# Fitting a nanobody to a DUF4440 protein

A site that mixes greasy side chains, acidic groups and glycine-rich loops poses a chemical problem: a binder must cover the nonpolar surface without burying charges or backbone groups that have no partner. The target here is a DUF4440 domain-containing protein from Actinomycetota. All structures and binding outcomes below are computed, and none is measured in an experiment.

Target sequence: MGEPDRDAALLIAEQRLQEAQRNGDVAELDRLLDDRLVAIGPDGTRFSKADDLEGYRSGGSVVDELTQESLESLVVGTTGVTFVVCRVTGRFGGVPLTARLRYTRTWAFGADVGWRIVAAQLTVVG

Starting nanobody: QVQLQESGGGLVQAGGSLRLSCAKSGRTSRINIVGWFRQAPGKEREFVAAINFIFGSTNYADSVKGRFTILRDKGMNTAYLQMNSLEPEDTAVYYCAASTDLFSVLENMEFWGQGTQVTVSS

Modelled complex:
């Protein structure tokens, strides 16, 4: 897959991720998250792929609405980065949240698996 | 393992205020979620308020909205419950509960205090 095709595939992967989050689709999240994922929450807490998936499995993470307000991307070779602002309504850790969240997601491309997220950081911006 | 102990309960007249505290002891992972629950005689335990420290988000039972406020206790890595405009219907044993899980549900809180009695006289 050439680099322009990787750009398009990254945008598609980002939309797949957001749809998986909207639906609590653990199987799809499992495909999009690399096993080595390190995510950093708004308060600086680190969590893993297993933590994230368990949130959805347990019902501690539920997305009722997720609206993308902006998306920017960057591809350098087999590294991709998406910069996203979303407005979200849901429950996280069993506690309701309505907020604007800003994400930086770092993706790695593999020929066999496509884009998978290896790192993420998010901030509450409103 | 986390051990929790509530304090600040007691007898108060209707319209009054109390602040409940939750003391944490033991060597622990960081608490990420704290909840307050209550149980009146002959009733099931019910949710009162919760805070998620990761997002800074809070939730309140409809019966206490505008009257109760859950507030971080950074020193204990727990939360206070400020209770204002107390009513006789608020009479109950109040429990703090906590979880070290990042995204667990409030129905499955890992650690529970022994409870503190709040009695609101008319």
């Amino acid at each position: 897959m050439g680099e322009p095709d990787r750009d398009a595939a990254l945008l598609i992967a980002e939309q797949r991720l957001q749809e998986a989050q909207r639906n609590g689709d653990v199987a799809e999240l499992d495909r999009l998250l690399d096993d080595r994922l390190v995510a950093i929450g708004p308060d600086g807490t680190r969590f893993s792929k297993a933590d994230d998936l368990e949130g959805y499995r347990s019902g501690g993470s539920v997305v009722d609405e997720l609206t993308q307000e902006s998306l920017e991307s960057l591809v350098v070779g087999t590294t991709g980065v998406t910069f996203v602002v979303c407005r979200v309504t849901g429950r996280f850790g069993g506690v309701p949240l309505t907020a604007r969240l800003r994400y930086t997601r770092t993706w790695a491309f593999g020929a066999d698996v496509g884009w998978r997220i290896v790192a993420a950081q998010l901030t509450v911006v409103g | 393992q986390v051990q929790l102990q509530e304090s600040g309960g007691g007898l108060v007249q209707a319209g009054g205020s109390l602040r409940l505290s939750c003391a944490k002891s033991g060597r622990t992972s960081r608490i990420n979620i704290v909840g307050w629950f209550r149980q009146a005689p002959g009733k099931e335990r019910e949710f009162v308020a919760a805070i998620n420290f990761i997002f800074g988000s809070t939730n309140y039972a409809d019966s206490v909205k505008g009257r109760f406020t859950i507030l971080r206790d950074k020193g204990m890595n727990t939360a206070y419950l400020q209770m204002n405009s107390l009513e006789p219907e608020d009479t109950a044993v109040y429990y703090c509960a906590a979880s070290t899980d990042l995204f667990s549900v409030l129905e499955n809180m890992e650690f529970w205090g022994q409870g503190t009695q709040v009695t609101v006289s008319s």

Numbering runs sequentially along each chain, not by an antibody scheme. Initially, the binder's CDR2 lies against target P42, D43, F92 and V95 to L97, while CDR3 meets target F47, a helix bearing D51, and the loop at G94. Each mutant is compared with its parent, the best design so far.

## 1. I33L

With I33L, predicted binding improves. In CDR1, isoleucine rests against target G93, whereas leucine only grazes G93 and V95. Binder N52 moves its hydrogen bond from the backbone of target F92 to that of G93, and binder F103 gains contact with target G60 but loses its bond to S58. The benefit may come from this resettling of neighbors. L33 is carried forward.

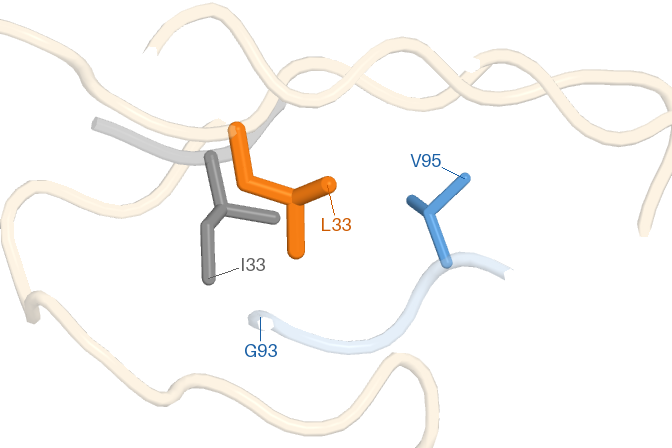
I33L beside target G93 and V95, with the old side chain gray, the new one orange and target residues blue. Each close-up shows one of several predicted models, with close polar atoms joined by dashes; the discussion ignores those that don't recur across predictions.

## 2. L102P

Compared with the parent, L102P shows a loss of predicted affinity. This CDR3 leucine touches target F47 and D51, but proline keeps only D51. Binder R30 also loses its salt bridge to target D43 and hydrogen bond to T45. Proline's short, rigid ring probably cannot cover F47. The parent stays.

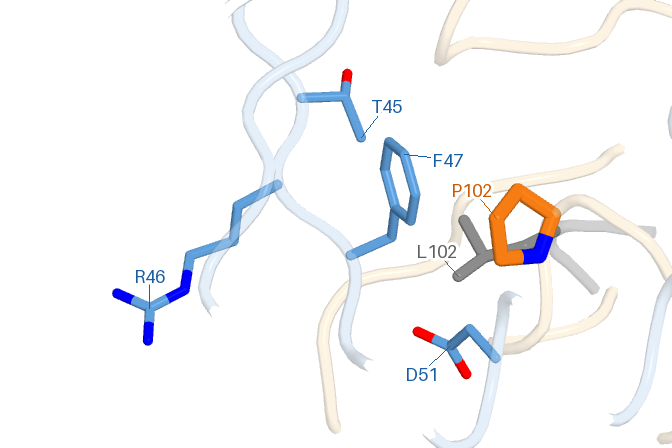
L102P near target R46, F47 and D51.

## 3. I54L/L102E

I54L/L102E seems to hurt modelled binding badly, leaving no reliable pose. In the parent, I54 of CDR2 lies against target D43, T45 and F47. Glutamate at 102 would bring negative charge close to target D51, a plausible repulsion, although I54L could also be responsible.

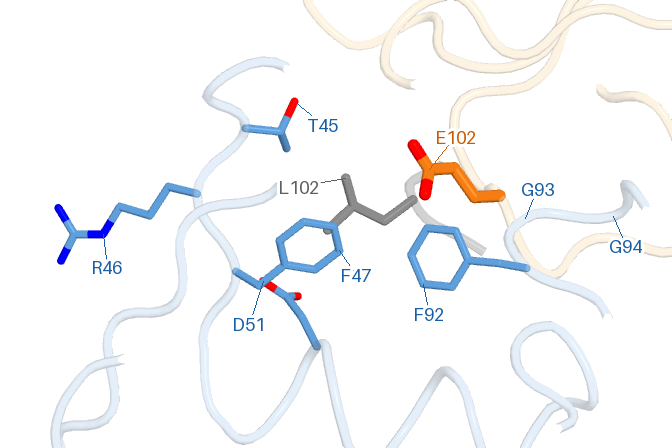
L102E, laid onto the parent's pose, near target F47 and D51.

## 4. I51V/F103G

In the presence of I51V/F103G, predicted binding appears greatly diminished, and the binder's placement becomes uncertain. I51 in CDR2 only brushes target V95, but F103 in CDR3 touches target F47, D51, G55 and G60. Removing that ring is the likelier cause, since glycine leaves nothing to fill the space.

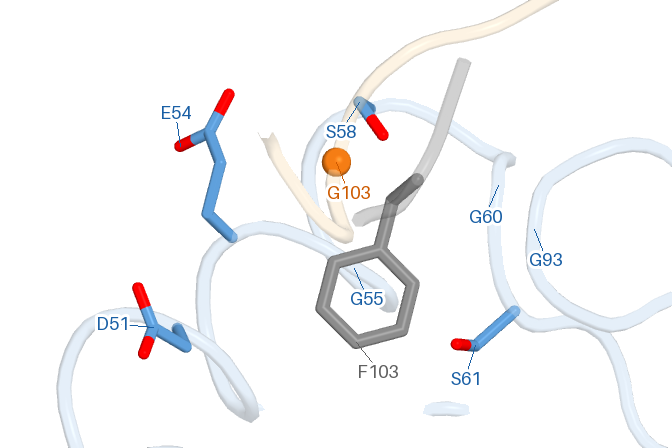
F103G near target D51, G55 and G60.

## 5. N59M/F103I

With N59M/F103I, computed binding weakens sharply, and no trustworthy complex emerges. The parent's N59, in CDR2, sits against target P96. Isoleucine keeps position 103 hydrophobic but lacks a flat face to lay against target glycines. That may matter, though N59M is never tested separately.

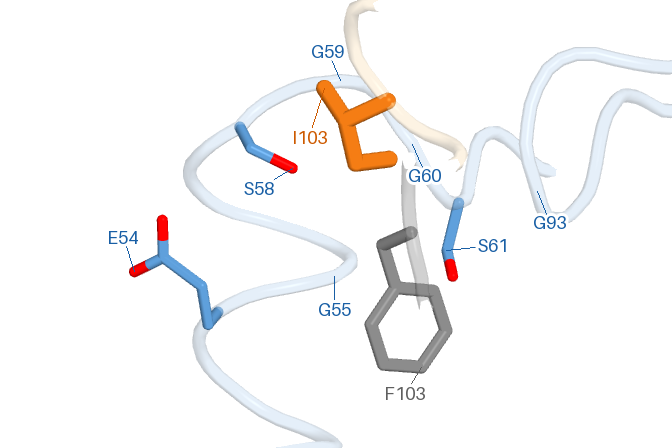
F103I, laid onto the parent's pose, near target G55, S58 and G60.

## 6. F55M/L102H

Relative to the parent, F55M/L102H shows a large loss of predicted affinity, with no dependable pose. F55 in CDR2 nestles among target P42, F92 and L97, a nonpolar patch that flexible methionine may fill less well. Histidine also changes the shape facing target F47 and D51, so either substitution could be responsible.

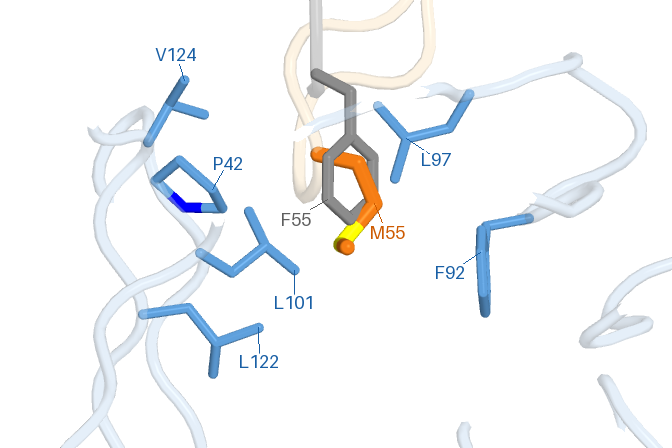
F55M near target P42, F92 and L97.

## 7. R30K/F103M

R30K/F103M seems very damaging to predicted binding, and the pose is unresolved. R30 in CDR1 forms a salt bridge with target D43 and a hydrogen bond with T45. Lysine keeps the charge but offers fewer hydrogen-bond donors, while methionine removes the ring at 103. Their effects cannot be separated.

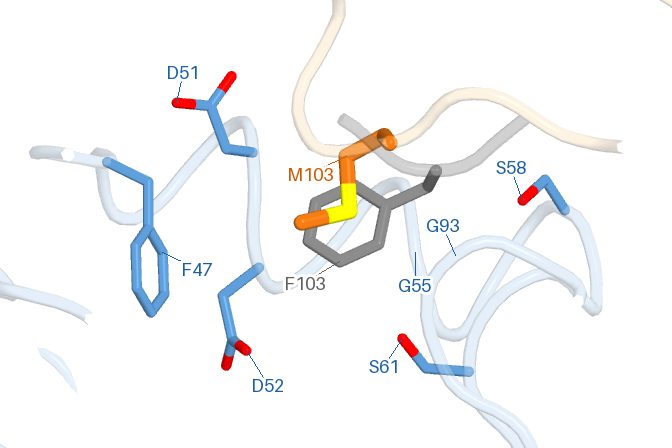
F103M near target F47, D51 and G55.

## 8. N52L/I54T

In the presence of N52L/I54T, modelled binding appears much weaker, with no convincing placement. Leucine cannot make the side-chain hydrogen bond that N52 can offer the backbone of target G93, and threonine presents less nonpolar surface to target F47. Either change might unsettle CDR2. The parent is still the I33L design.

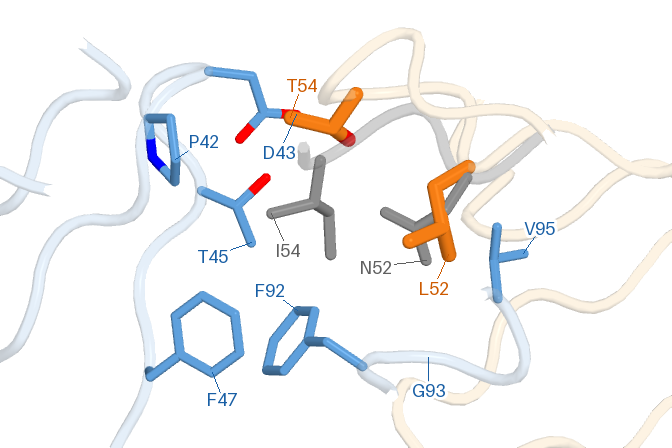
N52L/I54T, laid onto the parent's pose, near target D43, F47, G93 and V95.

## 9. N32H/L102K

With N32H/L102K, predicted binding improves. N32 in CDR1 has no steady contact, whereas histidine reaches target T45. K102 keeps leucine's contact with target F47 and adds contact with T45, a hydrogen bond to the R46 backbone and a salt bridge with D51. Binder R30 loses its bond to T45.

Lysine plausibly suits this spot because its hydrocarbon stem covers the ring while its charged tip meets the acid. Neither substitution is isolated, and both are carried forward.

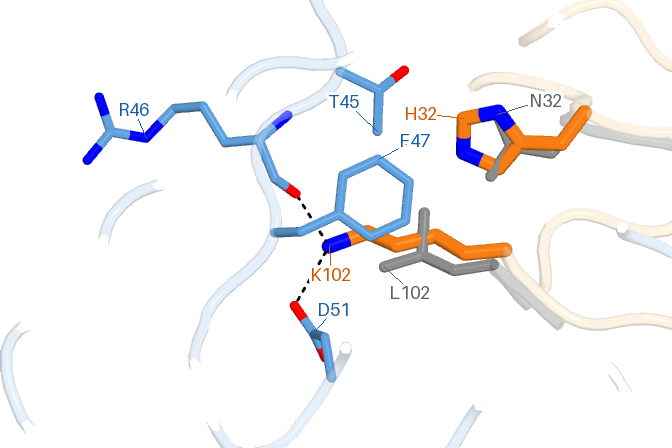
N32H/L102K beside target T45, R46, F47 and D51.

## 10. F103W/V105N

Compared with the parent, F103W/V105N shows a gain in predicted affinity. Tryptophan retains contact with target F47, G55, G60 and F92, reaches S61 and hydrogen-bonds to the D51 backbone. Position 105 in CDR3 only skims target G94 before and after. The larger ring and its NH donor are the likelier explanation, consistent with the losses in mutants lacking a ring here. Both substitutions join the parent.

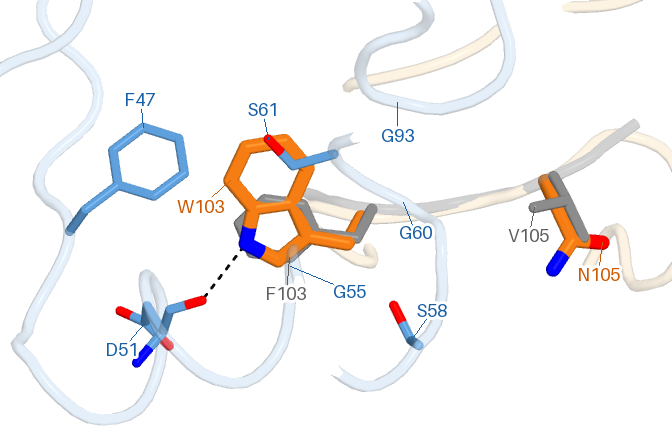
F103W/V105N with target F47, D51, G55, G60 and S61.

## 11. N52Y

N52Y seems to matter little for predicted binding. Tyrosine gives up the hydrogen bond to target G93 and lies across F92, G93 and V95, while binder F55 gains contact with target L101. Broader packing may roughly repay the lost bond. The parent keeps N52.

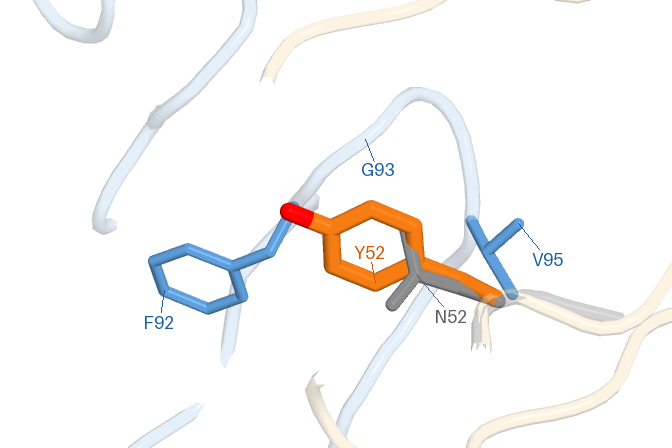
N52Y beside target F92, G93 and V95.

## 12. S104Q/L106E

In the presence of S104Q/L106E, predicted binding appears severely diminished, and no credible pose remains. Within CDR3, S104 makes a backbone-to-backbone hydrogen bond with target G94, which L106 merely grazes. Glutamine could in principle keep that bond, so the contacts do not explain the loss.

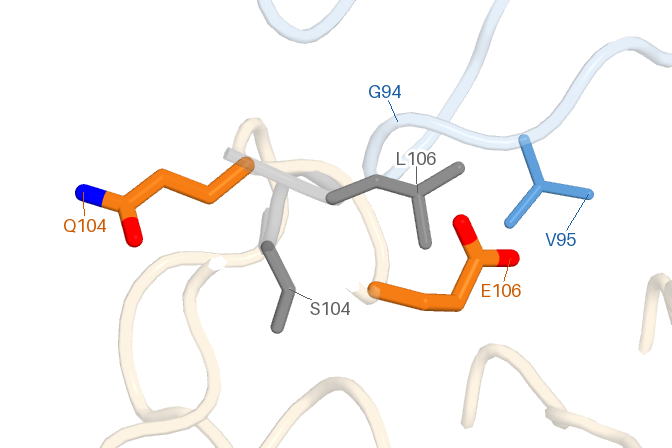
S104Q/L106E near target G94 and V95.

## 13. F53A/L106V

With F53A/L106V, computed binding holds about steady. Position 53 in CDR2 stays at the fringe of target D43, and 106 at the fringe of G94. Binder F55 gains contact with target L101. Neither large side chain appears essential, and the parent is unchanged.

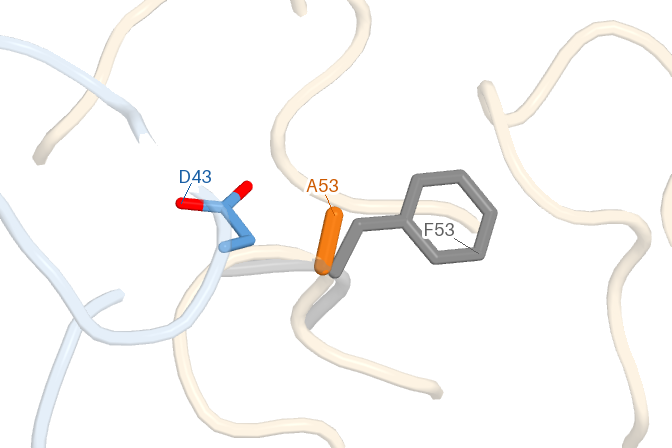
F53A beside target D43.

## 14. I54M

Against the parent, I54M shows a loss of predicted affinity. Methionine keeps contact with target D43, T45 and F47 and adds P42, but the backbone-to-backbone hydrogen bond with D43 disappears. Branched isoleucine may hold the loop in a better position for that bond, so I54 stays.

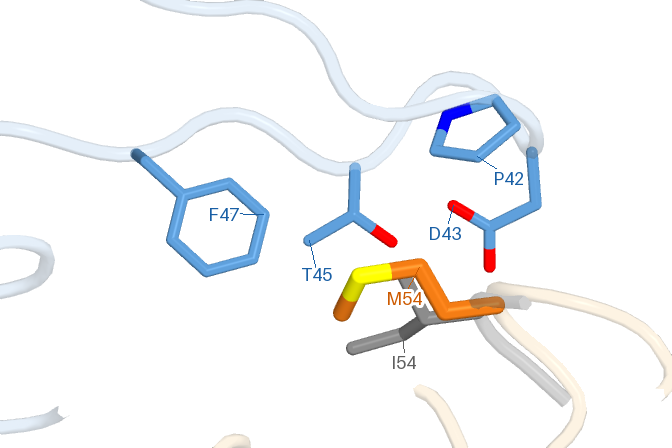
I54M beside target P42, D43, T45 and F47.

## 15. I54F/K102V

I54F/K102V seems to hurt predicted binding greatly. F54 touches target G41, P42, T45 and F47 but loses D43 and its backbone bond. V102 gives up all of lysine's contacts, including the salt bridge to target D51, and only brushes G93. Both losses probably contribute, and the mutant is dropped.

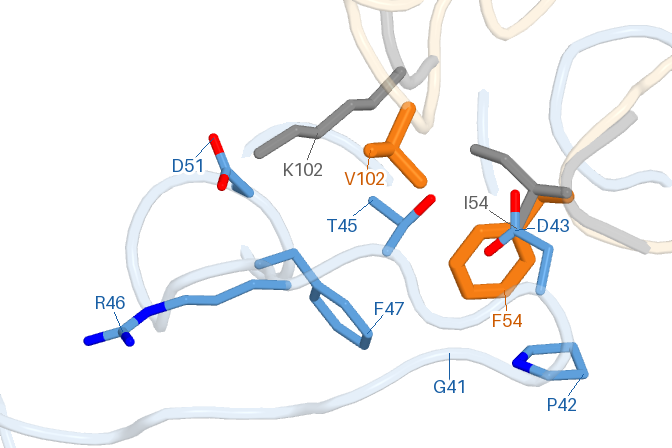
I54F/K102V near target D43, R46, F47 and D51.

## 16. N52Y/D101K

In the presence of N52Y/D101K, modelled binding appears enhanced. Y52 again trades a hydrogen bond for contact across target F92, G93 and V95. Since N52Y alone makes little difference to this same parent, the gain points to D101K, by itself or together with tyrosine. This CDR3 position has no steady target contact either way, but the charge reversal may favor approach to an acidic site. Both substitutions are kept.

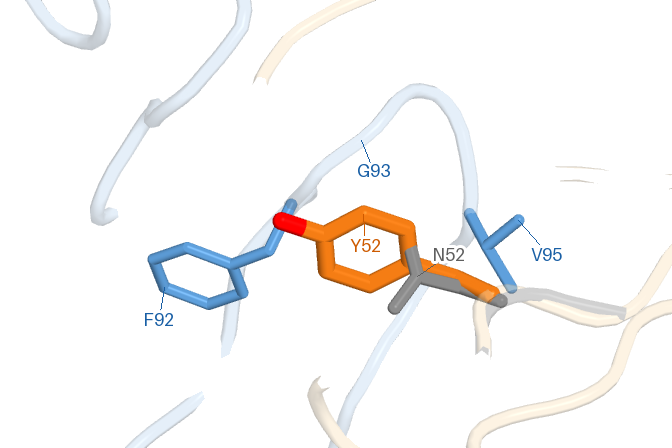
N52Y against target F92, G93 and V95.

## 17. I54M/S104P

With I54M/S104P, predicted binding stays about level. M54 loses the backbone bond to target D43 and contact with T45, while reaching P42. Proline, which has no backbone NH, replaces the bond to target G94 with contact at G93, and binder W103 reaches target E54. Proline may offset methionine's earlier cost, but the parent has also changed since then. Neither substitution is kept.

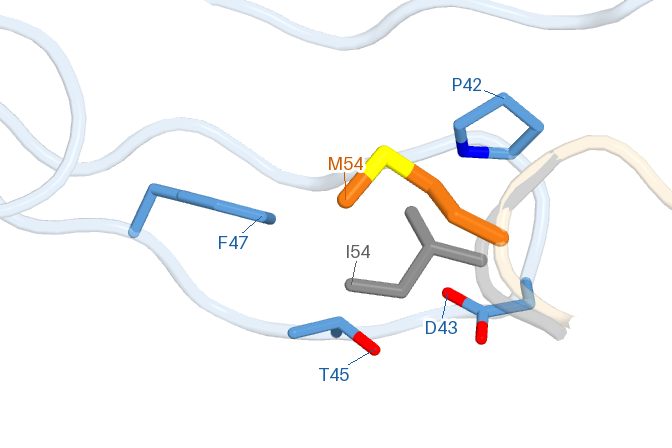
I54M near target P42, D43, T45 and F47.

## What this target wants

The best design is mutant 16, which carries N32H/I33L/N52Y/D101K/L102K/F103W/V105N. It is predicted to bind far better than the starting nanobody, with a confidently modelled interface.

Its sequence: QVQLQESGGGLVQAGGSLRLSCAKSGRTSRIHLVGWFRQAPGKEREFVAAIYFIFGSTNYADSVKGRFTILRDKGMNTAYLQMNSLEPEDTAVYYCAASTKKWSNLENMEFWGQGTQVTVSS

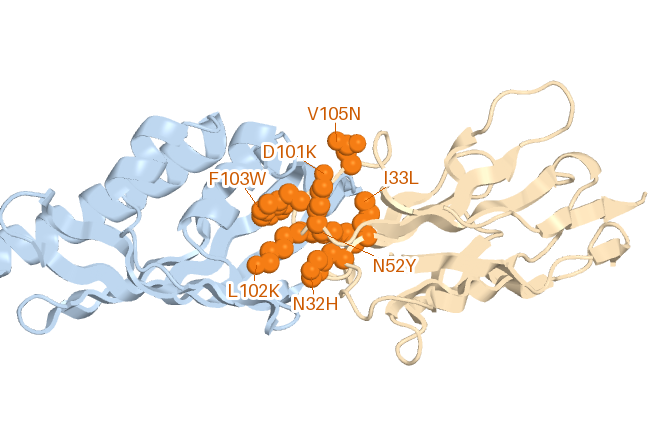
The final complex, with the target pale blue, the binder pale orange and side chains that differ from the start as orange spheres.

In CDR3, the predictions favor a long, positive side chain at 102, spanning target F47 and D51, and a large aromatic with a hydrogen-bond donor at 103, beside target G55 and G60. In CDR2, they favor isoleucine at 54, with its backbone bonded to target D43. The best design also keeps R30 paired with D43, H32 against T45, and aromatic rings at 52 and 55 around target F92, although their individual value is less certain. Leucine at 33 and lysine at 101 appear to help indirectly, while 53 and 106 tolerate smaller side chains.

The predictions discourage proline at 102 and, more tentatively because the evidence comes from paired substitutions, an acid or a short side chain there, or loss of the ring at 103. Extra packing at 54 brings no predicted gain when it costs the backbone bond to target D43.